# Shaping a minibinder for a DUF3489 protein

The target is a DUF3489 domain-containing protein from Flavobacteriaceae.

Target sequence: MRPEKKKVELSEDEKLILSLLAAHNNSMEINILKSKTELSGKKWDTAMKGLAKQNLTCVIIDGDRKVVEVKN

Starting minibinder: SNNYISEEEEKLAKEIIDFFIENLDKFKGEEFRGGPFGELVTSLIKAMKKRDAKEFKKLLPELKKIYDEAKNQ

Every structure and binding effect here is a model's prediction, presumably a reasonable guess but never a measurement.

## The face around the target's S19 and A22

The K28V, G38Q variant is predicted to bind more weakly than the starting design, our first incumbent. On binder helix 1, K28 grazes the target's N26, while valine finds no steady partner. On helix 2, Q38 packs against the target's A22 and A23, but binder F20 loses its hold on S19 and A22. Glutamine may crowd out F20, though either substitution could be responsible.

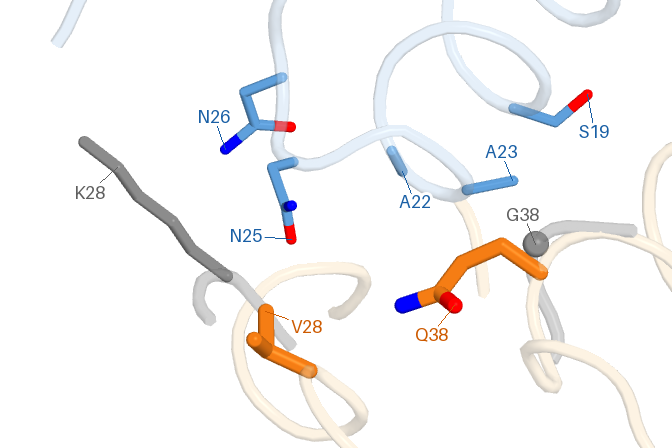
G38Q and K28V near the target's S19, A22, A23, N25 and N26, with old side chains gray, new ones orange and target residues blue. Here and below, any dashes link polar atoms that lie close in one sampled model; the discussion ignores those that don't recur across predictions.

F20I and K46R together seem highly unfavorable to predicted binding. The model cannot place this variant with confidence, so only the old contacts offer clues. F20 covers the target's S19 and A22, while K46 lies against L16, hydrogen bonds to the K36 backbone and forms a salt bridge with E38. Isoleucine lacks the ring's reach, and arginine keeps the charge but changes its geometry; either might matter.

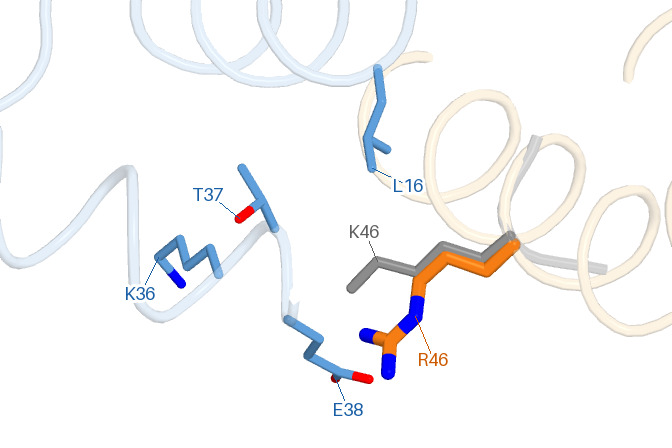
K46R, laid onto the earlier design's pose, beside the target's L16, K36, T37 and E38.

With F32D, the binder's predicted affinity climbs. Neither residue at this helix 2 position touches the target steadily, so contacts do not explain the gain. F32D is carried forward in the new incumbent.

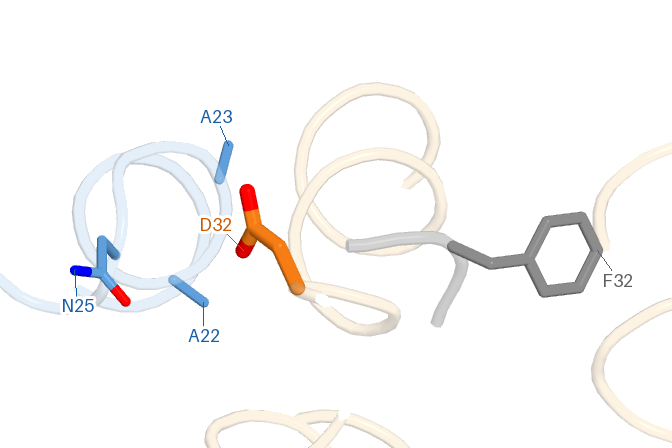
F32D, with the old binder laid onto the new pose, near the target's A22, A23 and N25.

I21V with D25Q leaves the binder neither more nor less potent in the model. On helix 1, I21 packs against the target's K15 and L18, and the shorter valine keeps only K15. Q25 brushes the target's V70, K71 and N72, where aspartate brushed only N72. The effects may be small or may cancel, and the incumbent stays.

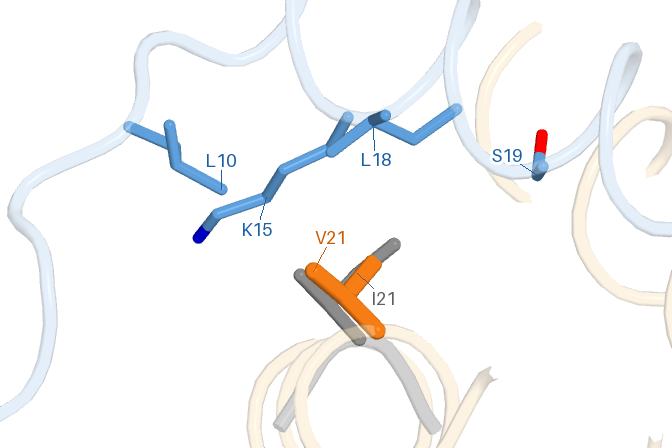
I21V with the target's L10, K15, L18 and S19.

By the model's reckoning, the G38W, V41D variant is a weaker binder than the incumbent. W38 spreads over the target's S19, A22 and A23, and D41 replaces valine's packing on S19 with a hydrogen bond. As in the G38Q variant, binder F20 loses both its partners, which suggests that bulk at 38 competes for the same surface. Placing a charge where valine sat may add a cost of its own.

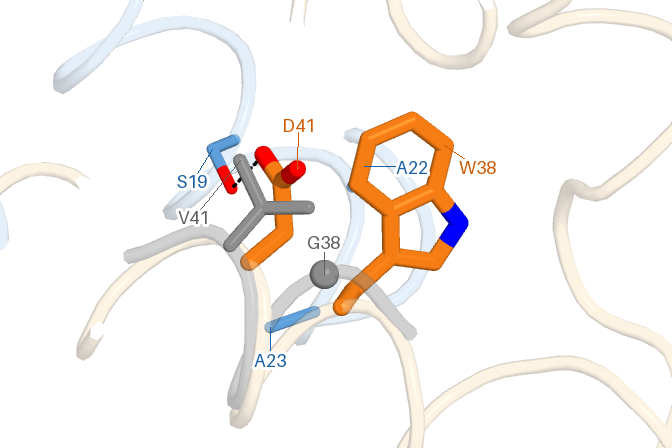
G38W and V41D against the target's S19, A22 and A23.

## The rim near the target's V70 and N72

Built from the incumbent, the K28L variant is expected to be the weaker binder. In the incumbent, K28 hydrogen bonds to the target's N72. Leucine packs on N26 and V70 but cannot make that bond, and the distant salt bridge from binder K49 to target E12 also disappears. This rim appears to value lysine's polar tip over hydrophobic contact alone.

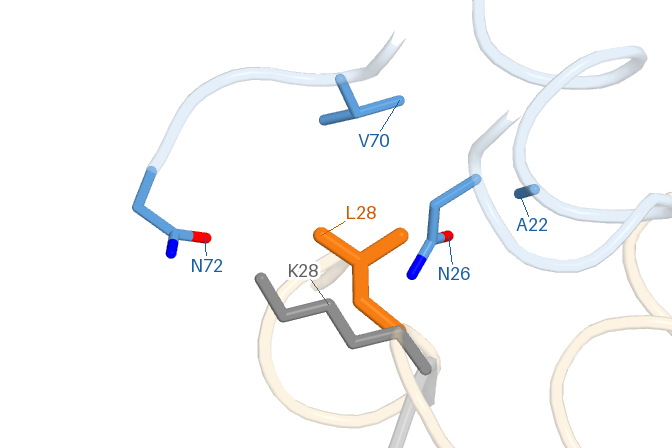
K28L among the target's A22, N26, V70 and N72.

The D25L, G35N variant is no different from the incumbent in predicted binding. Two glancing contacts become closer ones: L25 rests on the target's N72, and N35, on helix 2, on A23. Binder K50 also gains a salt bridge with target E38. The extra contacts bring no net benefit, and neither substitution is kept.

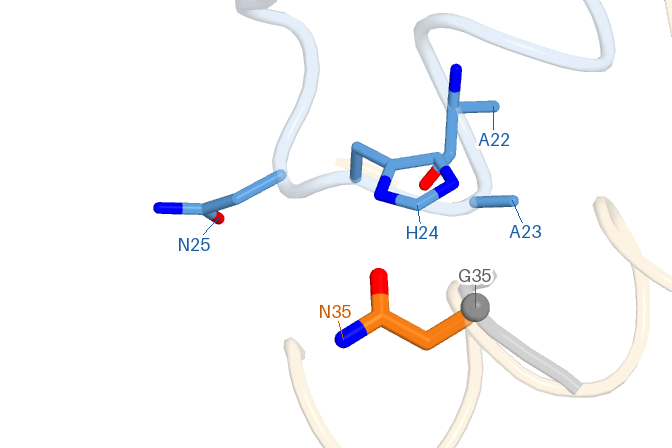
G35N beside the target's A22, A23, H24 and N25.

E22Y and L24Y, placed together in the incumbent, appear unfavorable to modelled binding. Both sit on helix 1. Y22 packs on the target's L10, where glutamate only skimmed K6, but Y24 gives up leucine's contact with L18 and finds no replacement. That lost hydrophobic pairing is a plausible cause, though this variant cannot separate the two substitutions.

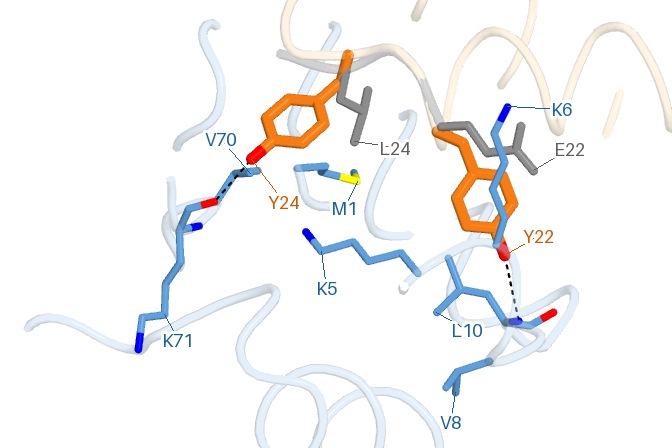
E22Y and L24Y with the target's M1, K5, K6, V8, L10, V70 and K71.

Where L24K is made, predicted affinity falls sharply. Lysine abandons the target's L18 and only grazes V70, while binder T42 loses its hydrogen bond to the target's L20 backbone. Both replacements tried at 24 add a polar group and lose L18, so this spot probably needs a compact hydrophobic side chain.

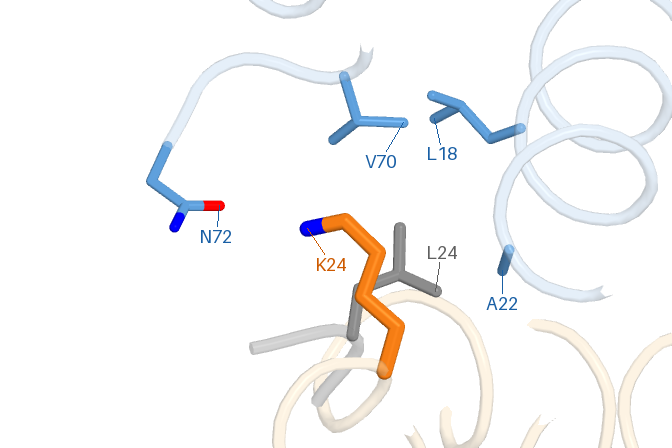
L24K near the target's L18, A22, V70 and N72.

## Along binder helix 2

E31K renders the binder neither more nor less potent, according to the prediction. Neither glutamate nor lysine has a steady target partner here, which fits a charge reversal passing unnoticed. The incumbent is unchanged.

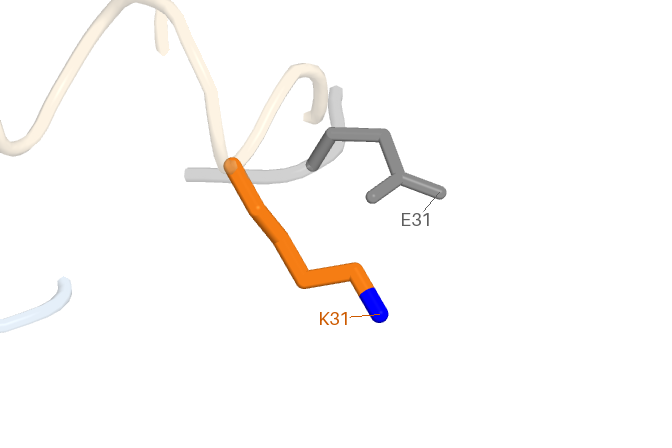
E31K, with no target residue close enough to be drawn.

The model reckons the K28F, T42D variant a far weaker binder than the incumbent. It yields no reliable pose. Phenylalanine cannot reproduce K28's hydrogen bond to the target's N72. T42 hydrogen bonds to the target's S19 and the L20 backbone while packing against L20, and aspartate would replace its hydroxyl and methyl groups with a charge. Both changes could contribute.

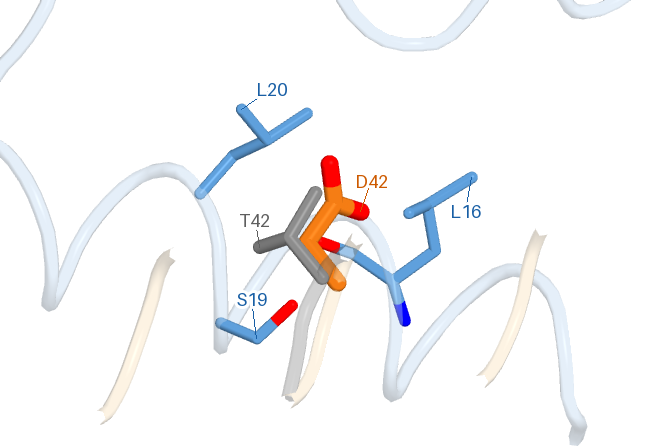
T42D, laid onto the earlier design's pose, by the target's L16, S19 and L20.

The I17N, K46M variant, also built from the incumbent, is by far the weaker binder in the prediction. Again the pose is uncertain. Asparagine is a poor stand-in for I17, which packs on the target's K15 from helix 1. Methionine might still cover the target's L16, but it offers neither K46's salt bridge to E38 nor its hydrogen bond to the K36 backbone. Both variants that alter K46 fare badly, though each carries a second substitution.

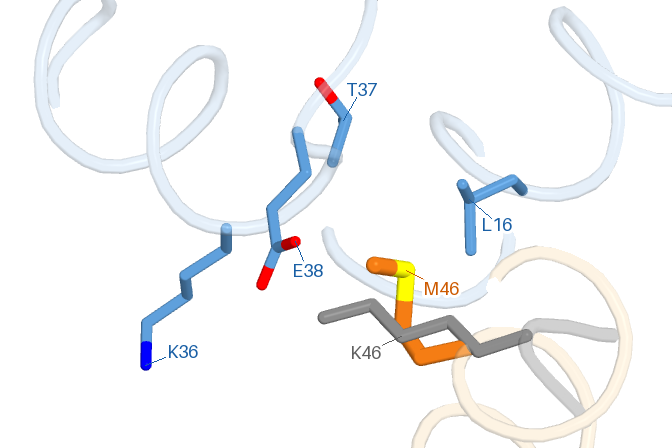
K46M with the target's L16, K36, T37 and E38.

The G38A variant is computed to bind about as well as the incumbent. Its methyl group packs on the target's A22 and A23, and binder K50 picks up a salt bridge with target E38. Unlike in the glutamine and tryptophan variants, binder F20 keeps its contacts. There seems to be room for a small side chain but no reward for it, and glycine stays.

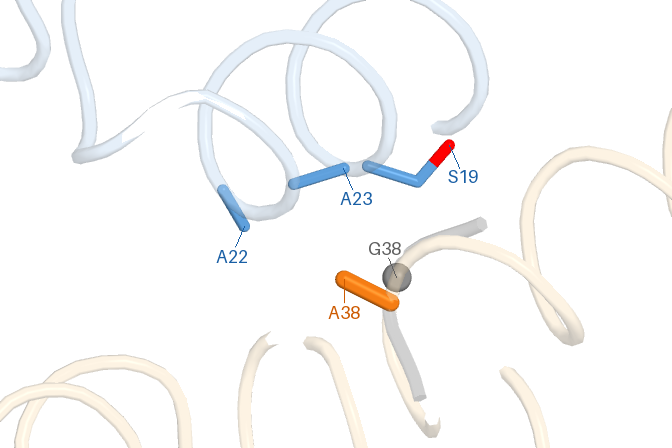
G38A facing the target's S19, A22 and A23.

It seems that E31K with G35M is favorable to predicted binding. K31 still has no steady partner, but M35 packs on the target's A23 and N25, where glycine only skimmed A22 and A23. Binder T42 also gains a hydrogen bond to the target's S19 backbone. Since E31K alone made no difference, methionine is the likely contributor, perhaps because it reaches N25, which asparagine did not pack against. Both substitutions enter the incumbent.

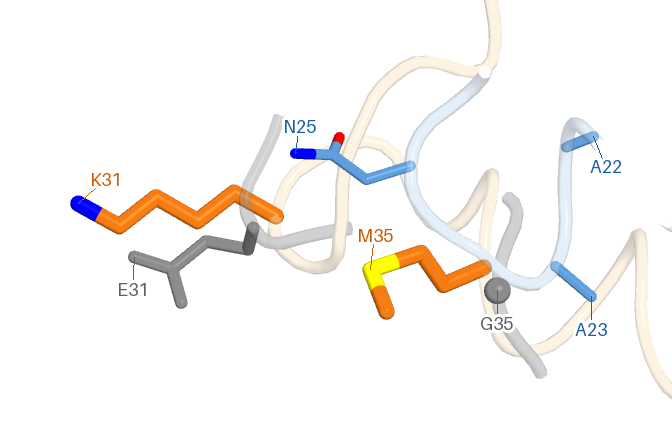
G35M and E31K near the target's A22, A23 and N25.

## Polar contacts at the rim and center

Where D25Q and E39A are made, modelled affinity rises. D25 has no steady contact in the incumbent, whereas the longer glutamine hydrogen bonds to the target's K71 backbone and packs on N72. Position 39, on helix 2, grazes the target's A23 before and after. Nearby, binder L24 now packs on the target's V70, and K28 gains contacts with N26 and the V70 backbone. A better-seated rim could explain the gain, but D25Q brought none alongside I21V, and E39A is never tested alone. Both are carried forward.

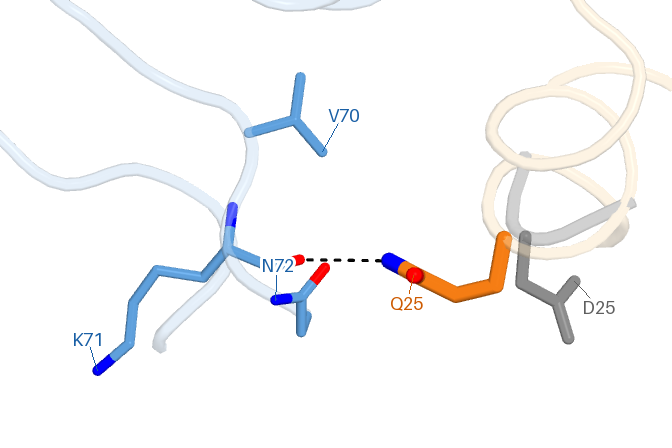
D25Q with the target's V70, K71 and N72.

D18P with K50Q makes the binder far less potent in the model. Salt bridges vanish on both helices: D18's with the target's K15, and K50's with E38. Neither replacement makes steady contact, and binder K28 loses some of its grip on the rim. Proline may also distort helix 1, so the lost charges need not be the whole story.

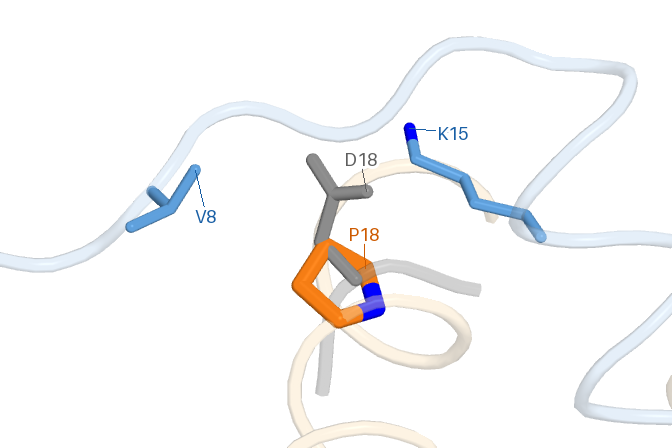
D18P near the target's V8 and K15.

By the model's reckoning, the D18N, T42I variant is much weaker than the incumbent. Asparagine reduces the salt bridge with the target's K15 to a hydrogen bond. Isoleucine packs on the target's S19 and L20, but threonine's hydrogen bonds are gone, and binder L24, K28 and M35 each lose contact with part of the rim. The result suggests that charge at 18, a hydroxyl at 42, or both are important.

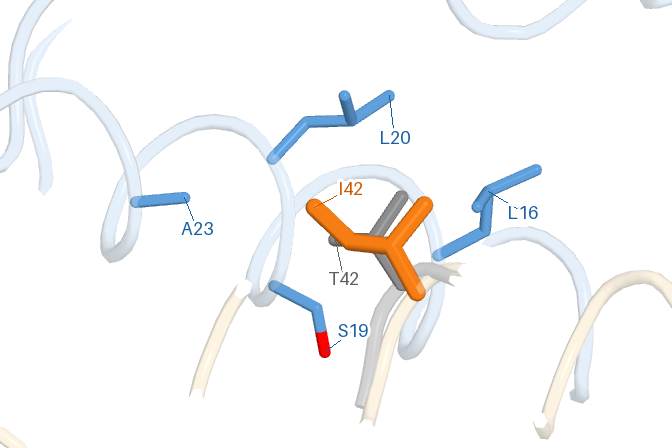
T42I against the target's L16, S19, L20 and A23.

## The whole interface

The best design carries D25Q, E31K, F32D, G35M and E39A. It is predicted to bind far better than the starting design, and the model is confident in its interface.

Final minibinder: SNNYISEEEEKLAKEIIDFFIENLQKFKGEKDRGMPFGALVTSLIKAMKKRDAKEFKKLLPELKKIYDEAKNQ

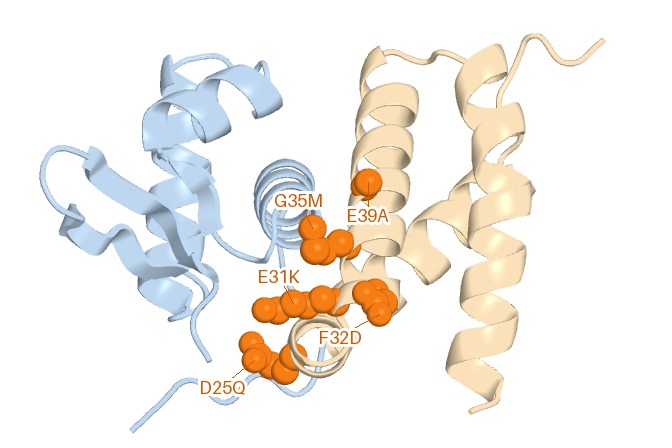
The final complex, with the target pale blue, the binder pale orange and side chains that differ from the start as orange spheres.

The predictions favor hydrophobic cover over the target helix running from K15 to A23, supplied by binder I17, F20, I21, L24, V41 and I45. The clearest case is leucine at 24, against the target's L18 and V70. Binder T42 adds a small hydroxyl-bearing side chain at the target's S19 and L20.

Around that center, the model favors complementary charges: binder D18 for target K15, K46 and K50 for E38, and K49 for E12 and D13. Support for D18, T42, K46 and K50 comes from paired substitutions, and K49 is never varied. At the rim, the preferred side chains are long: Q25 and K28 hydrogen bond to the target's V70 to N72 stretch, and M35 lies across A23 and N25. Aspartate is favored at 32, for no reason the contacts reveal.

The predictions argue against a charged residue at 24, a purely hydrophobic one at 28 and, more tentatively, bulk at 38 or proline in helix 1. Above all, they favor new contacts that leave the existing packing, hydrogen bonds and salt bridges intact.